# A nanobody against a LAGLIDADG homing endonuclease domain

The target was a bacterial protein containing a LAGLIDADG homing endonuclease domain. The modelled site was a helical surface with an adjoining loop, where hydrophobic and charged side chains lay close together.

Target sequence: MNGYNTPALKRDLANYFSGYVDGEGCFSVSFSKRPKLLVGWEVKPSFCVGQNYDRREVLDLMMSYFGCGHIRRDWGDRTLKYEVRKLDDLLKKVIPHFIEFPLKSAKQKDFLRFAEICQKISKLEHRKKETLRKIMRDAYTMNGSGKRKRPLETLISSLEKKI

Starting nanobody sequence: EVQLVESGGGLVQPGGSLTLSCAASGSDVSVDNAAWYRQAPGKKRELVAGIFGESFTLYADSVKGRFTISRDNAKNSVYLQMNSLRAEDTAVYYCAVITDGGGPTRHWGQGTLVTVSS

Structure prediction before any mutation:
Amino acid sequence: MNGYNTPALKRDLANYFSGYVDGEGCFSVSFSKRPKLLVGWEVKPSFCVGQNYDRREVLDLMMSYFGCGHIRRDWGDRTLKYEVRKLDDLLKKVIPHFIEFPLKSAKQKDFLRFAEICQKISKLEHRKKETLRKIMRDAYTMNGSGKRKRPLETLISSLEKKI
Amino acid sequence: EVQLVESGGGLVQPGGSLTLSCAASGSDVSVDNAAWYRQAPGKKRELVAGIFGESFTLYADSVKGRFTISRDNAKNSVYLQMNSLRAEDTAVYYCAVITDGGGPTRHWGQGTLVTVSS
């Protein structure tokens, strides 16, 4: 019998990953200009965990555990990033994990907002001006909004000009 | 301490409907993050439906389109509407909530039995 497939061992691993994400993980929703889209913006949710190059093993284990995502290099801070961006993977594999094994830090509130936005995207609410405006406002409450490329007002103003 | 009381279980024929209720009481009680689980004999407890934060809902694939979770914050209550019931829905159903009294804590009810049989 493979020991890591027992119910007790899977629970231990699940709790370990939730704790790891409390420390090293990020749930984010970003926006990219897409003039050819009706609303002019693409909504890009992302779950990401970073580590120094010498700790790749934890990212490999995490990717195997979730069964999705990719590991990439971030040249800006010399780390590896495990990232999941496909909506189906977020909704079916990532989000259910953190519902069952919640984060213990303030990230729990960011996670719930992230999950709500992912579900709104699955219902195509990002394709309508009014509901996209709400998604934008909700996303800007996450992570203290300190690393946003653009002020919220820039996004909202862009939507007001689209007929 | 948070206490949860489930009700509405019982015997119902296949194709029938039931509404389960879960009333939460105690200091600092909230149903902002609530779920229904079930456990059939010889099986592990599984998530059936959950409602979290403002609007996030989650359903097990086996119940999508047949079950609906809802809540009434004024009554501190959570509901599970179960339609088109099948024999495999037979289980003890448990209400669970997560409260923020110094950190997330999951609380469980005692369960209510649902039997789907002719």

Residues are numbered sequentially along each chain, not by an antibody scheme, and every mutation was in the nanobody. All structures and effects on binding came from computation, not experiment. Each candidate was made from the best design so far, called the parent sequence.

## CDR2 and the target's Ile99 region

The first candidate carried Phe52Tyr in CDR2, and the result was a predicted gain in binding over the starting design. Both rings rested against target Ile99. Tyrosine kept the aromatic surface and added a hydroxyl, but no new hydrogen bond appeared, so the contacts did not explain the gain. Tyr52 was carried forward.

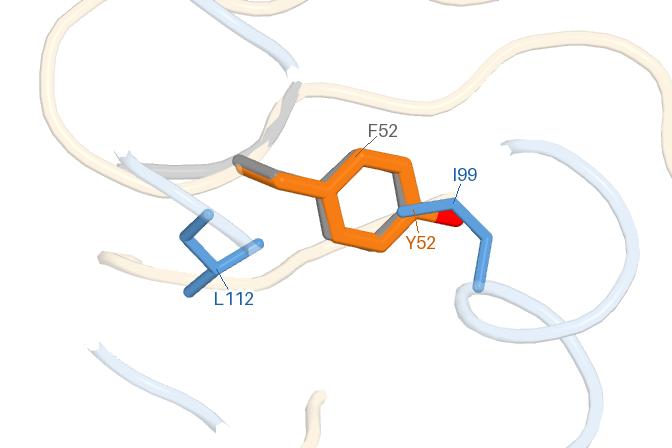
Phe52Tyr beside target Ile99 and Leu112, with the old side chain in gray, the new one in orange and target residues in blue. Dashes in these pictures mark polar contacts in a single prediction; a bond that most other predictions lack is treated as absent in the text.

Checked in silico, Thr57Ala with Arg106Thr looked like a severe downgrade. In the parent sequence, CDR2's Thr57 hydrogen-bonded through its backbone to target Gln119, while CDR3's Arg106 bonded to the backbone of target Ile99 and Glu100. The candidate could not be placed reliably on the target, and neither mutation could be blamed individually. Both were dropped.

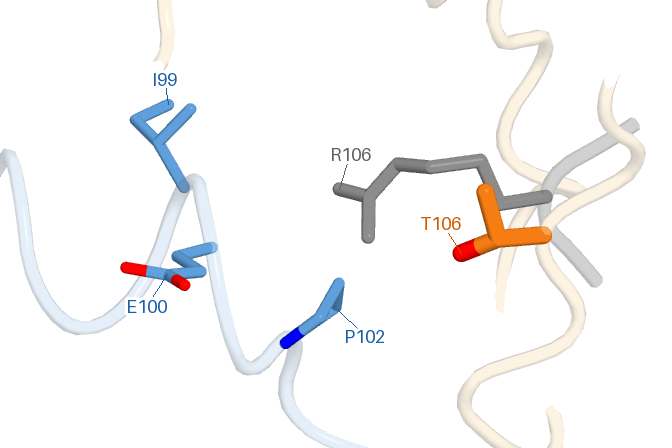
Arg106Thr near target Ile99, Glu100 and Pro102.

As a result of Asn33Leu with Arg106Thr, much predicted affinity was lost. Asn33, in CDR1, had only grazed target Leu112, and again no dependable binding geometry emerged. The mutation shared by these two rejected candidates was a natural suspect, since threonine lacks arginine's reach and charge, but it was never tested alone.

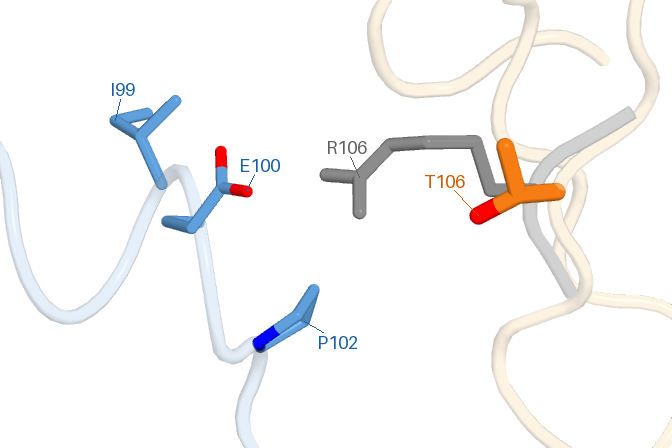
Arg106Thr, superimposed on the parent sequence's pose, with target Ile99, Glu100 and Pro102.

## CDR2 along the helix around target Glu116

Tyr52Phe with Ser55Arg was a large loss for predicted binding and was discarded. The nanobody's Tyr52 had contacted target Ile99, and the backbone of its Ser55 had bonded to target Glu116; the candidate had no trustworthy placement. Because Phe52 merely restored the starting residue, suspicion fell on Arg55, perhaps too bulky for this turn despite the acidic target residues nearby.

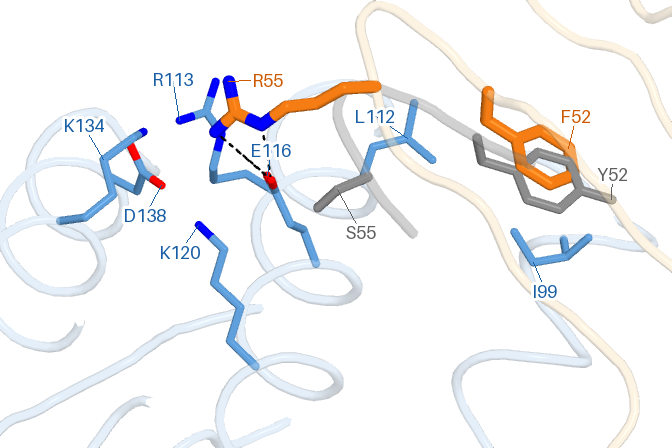
Ser55Arg and Tyr52Phe amid target residues including Ile99, Leu112, Glu116 and Asp138.

Binding was next modelled for Phe56Leu, and the result was near parity with the parent sequence. The phenylalanine had spanned target Ile95, Ile99, Ala115, Glu116 and Gln119. Leucine gave up both isoleucines but kept the rest, suggesting that a smaller hydrophobic side chain could cover the essential part of this patch. The parent sequence retained Phe56.

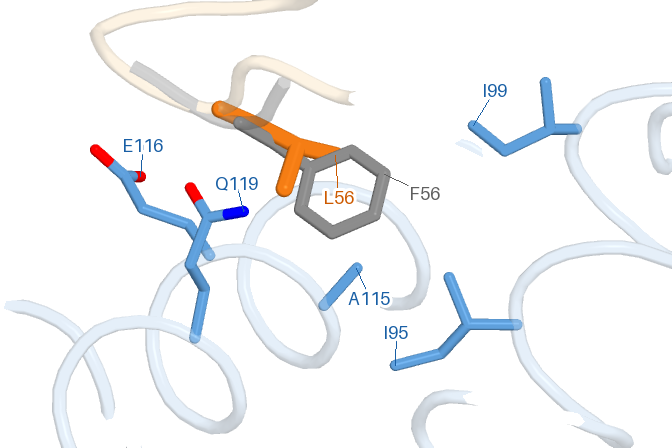
Phe56Leu with target Ile95, Ile99, Ala115, Glu116 and Gln119.

In silico, Gly53Leu looked like an upgrade. Glycine had scarcely reached target Leu112 and Glu116, whereas leucine lay against both and against target Arg113. The nanobody's Tyr52 also gained contact with target Leu112. Leucine probably filled an empty space, since even charged residues offer hydrocarbon stems for packing.

Meanwhile, framework Tyr37 lost its hydrogen bond to target Glu100, and CDR3's Arg106 lost its bonds to the target backbone, so those bonds seemed dispensable here. Leu53 joined the parent sequence.

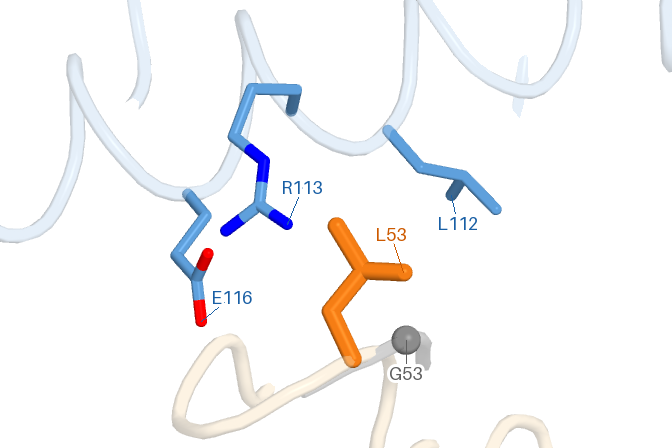
Gly53Leu beside target Leu112, Arg113 and Glu116.

With Ser55Leu and Leu58Tyr, predicted affinity fell sharply. Nanobody position 55 kept its backbone bond to target Glu116 but lost the one made by the serine hydroxyl. The new Tyr58 preserved contact with target Ile99, reached target Pro96 and hydrogen-bonded to target Glu100, while the nanobody's Phe56 lost target Ile95. The missing hydroxyl or disturbed packing may have outweighed the added contacts, but the two mutations could not be separated. Neither was kept.

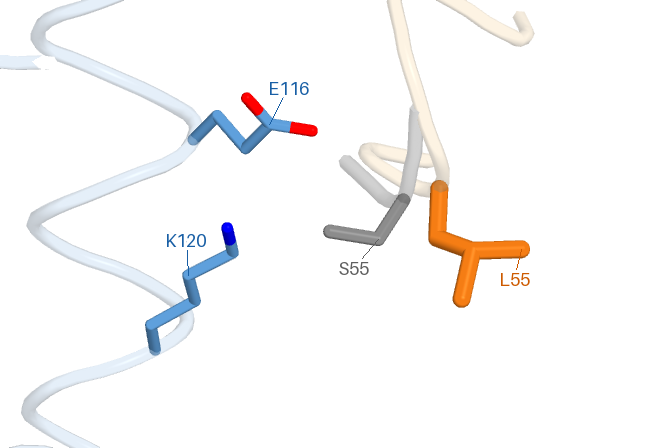
Ser55Leu near target Glu116 and Lys120.

Glu54Asn was a large loss for computed binding. The glutamate had formed a salt bridge with target Lys134 and a backbone hydrogen bond to target Glu116, although it sat near the negative charges of target Glu116 and Asp138. Asparagine only brushed Glu116, and the nanobody's Leu53 lost its contact with that residue. Relieving the repulsion apparently did not repay the lost salt bridge and looser seating of the loop, so Glu54 stayed.

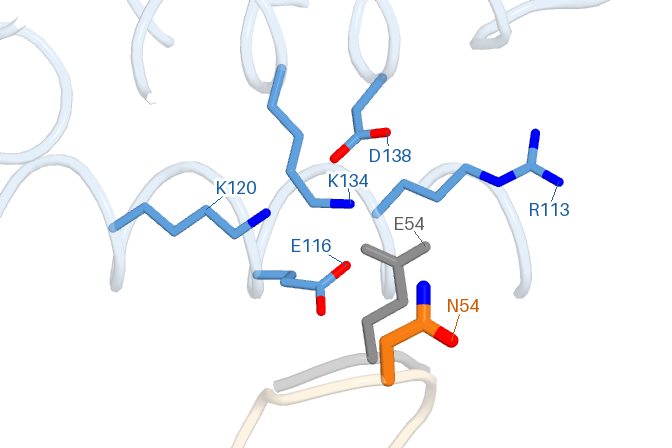
Glu54Asn with target Arg113, Glu116, Lys120, Lys134 and Asp138.

When Thr57Ile was examined, predicted binding roughly matched that of the parent sequence. The bond to target Gln119 survived, as expected for one made by the nanobody's backbone. Elsewhere, CDR3's Pro104 met target Ser105, while CDR2's Phe56 lost target Ile95 and Ile99. The mutation was not adopted.

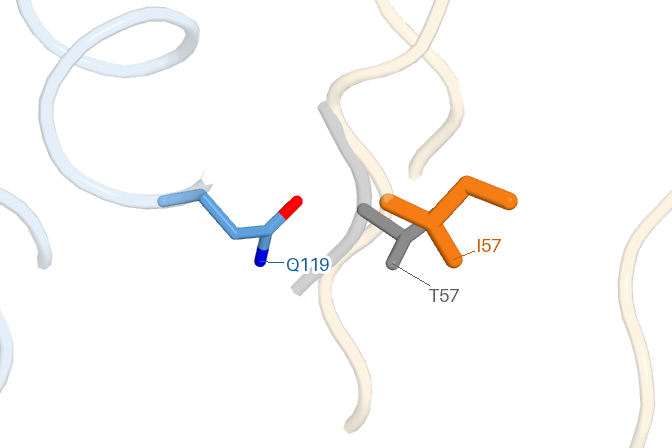
Thr57Ile beside target Gln119.

Evaluated computationally, Phe56Glu looked like a major downgrade. The ring had covered the patch around target Ile95, Ile99 and Ala115, and with glutamate no reliable complex was obtained. Since leucine had been tolerated, the likely problem was a charge on a hydrophobic surface, more than the loss of aromaticity. Phe56 remained.

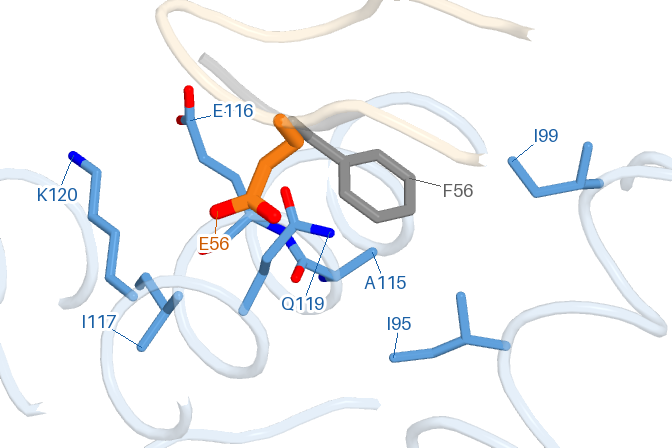
Phe56Glu, superimposed on the parent sequence's pose, with target residues including Ile95, Ile99, Ala115 and Glu116.

Following Tyr52Leu with Ser55Asn, expected affinity dropped steeply. The tyrosine had lain against target Ile99 and Leu112, and the serine had bonded to target Glu116 through both backbone and side chain. The candidate's placement was too uncertain to interpret, and it was rejected.

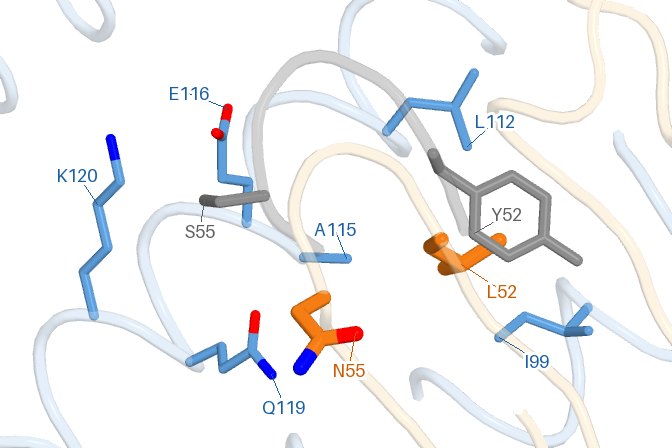
Tyr52Leu and Ser55Asn among target residues including Ile99, Leu112 and Glu116.

Tyr52Leu alone was a large loss for predicted binding, so the previous result need not have depended on Ser55Asn. Leucine still touched target Ile99 and Leu112, but the nanobody shifted. Its Asn33 met target Leu112, its Leu47 met target Ile99, and its Tyr37 bonded to that isoleucine's backbone. Its Glu54 also moved away from target Asp138.

These seemingly helpful changes did not compensate. A flat ring, supplied by either tyrosine or phenylalanine, may have set the nanobody's orientation in a way that branched leucine could not. Tyr52 was retained.

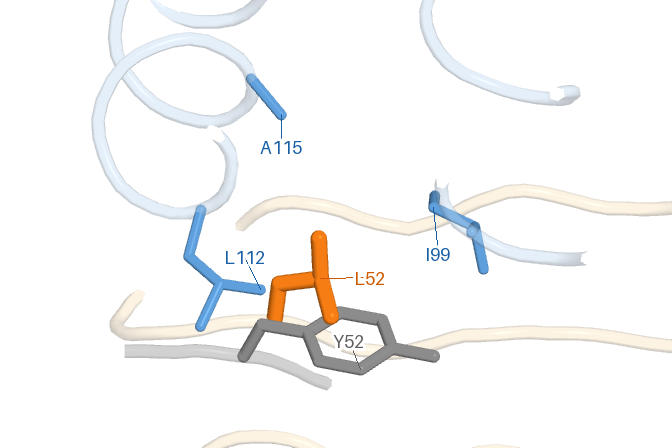
Tyr52Leu with target Ile99, Leu112 and Ala115.

## The flanks of the site: the target's loop and Gln119

Binding was modelled for Ile98Leu with Gly103Ile, both in CDR3, and the result was a gain over the parent sequence. Neither original residue had touched the target consistently. Now Leu98 rested on target Pro102 and Gln108, and Ile103 on target Lys104. The nanobody's Pro104 gained contact with target Ser105, while its Arg106 met target Pro102 and recovered the bond to the backbone of target Ile99.

Hydrophobic packing appeared to seat CDR3 along the target's loop. Both mutations were carried forward, with their separate contributions unknown.

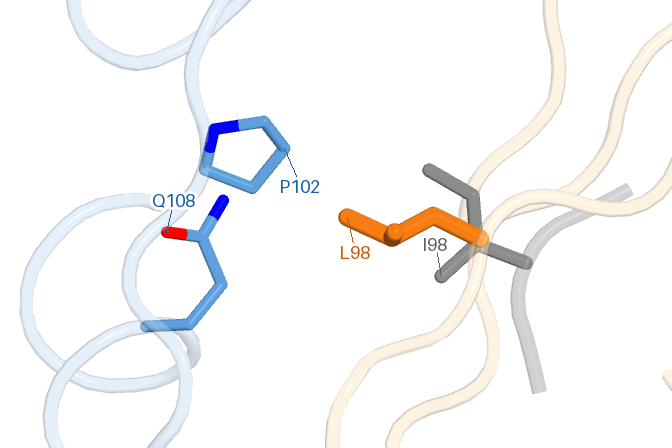
Ile98Leu beside target Pro102 and Gln108.

Checked in silico on this new parent sequence, Thr57Ile again looked about neutral. The backbone bond to target Gln119 persisted, supporting the inference that threonine's hydroxyl contributed little. The parent sequence was unchanged.

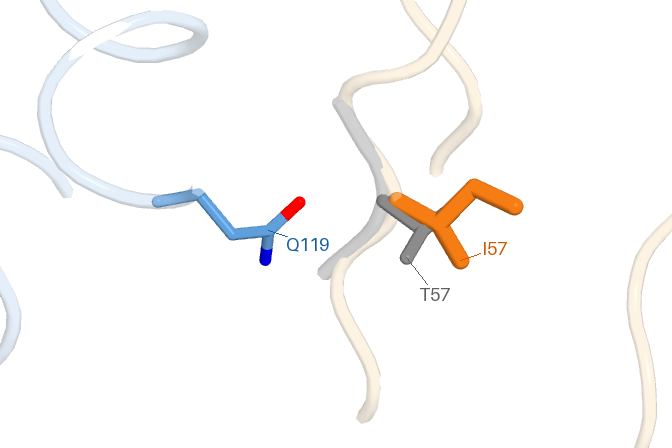
Thr57Ile with target Gln119.

As a result of Pro104Ile, predicted affinity was neither clearly gained nor lost. Proline had contacted target Lys104, Ser105 and Gln108. Isoleucine, which has the amide hydrogen that proline lacks, gave up the serine contact but added a backbone-to-backbone hydrogen bond with target Lys104. The nanobody's Arg106 gained a bond to the backbone of target Glu100, while its Leu98 lost target Pro102 and Gln108. These changes plausibly cancelled, and Pro104 stayed.

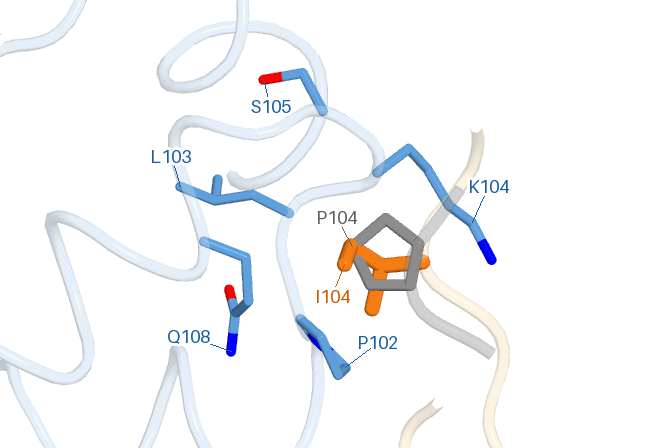
Pro104Ile with target Pro102, Leu103, Lys104, Ser105 and Gln108.

## The interface as a whole

The best design combined Phe52Tyr, Gly53Leu, Ile98Leu and Gly103Ile. It was predicted to bind far better than the starting nanobody, and its interface was modelled with confidence.

Final sequence: EVQLVESGGGLVQPGGSLTLSCAASGSDVSVDNAAWYRQAPGKKRELVAGIYLESFTLYADSVKGRFTISRDNAKNSVYLQMNSLRAEDTAVYYCAVLTDGGIPTRHWGQGTLVTVSS

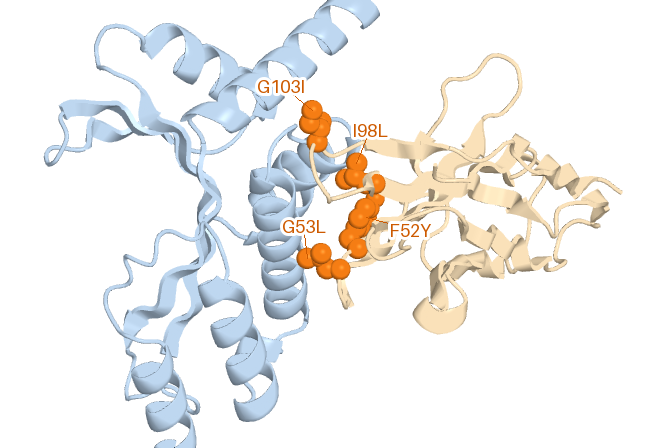
The final complex, with the target in pale blue, the nanobody in pale orange and side chains that differ from the start as orange spheres.

In the nanobody's CDR2, the predictions favored an aromatic residue, preferably tyrosine, at 52 over target Ile99 and Leu112, and leucine at 53 against the helix. They favored glutamate at 54 within reach of target Lys134, and a hydrophobic phenylalanine or leucine at 56. Nanobody Ser55, bonded to target Glu116, and nanobody Leu58, against target Ile99, seemed safest left alone, although both were changed only in paired mutations. Position 57 bonded through its backbone and accepted threonine or isoleucine.

In CDR3, the predictions favored Leu98 and Ile103 together against the target's loop, with proline or isoleucine at 104. The nanobody's Arg106 reached the target backbone, and its Asp100, never varied, formed a salt bridge with target Lys109.

The clearest changes to avoid were leucine at 52, asparagine at 54 and glutamate at 56, while threonine at 106 remained suspect. Above all, the predictions favored preserving the fit of CDR2 against the helices, because added contacts did not rescue candidates that disturbed it.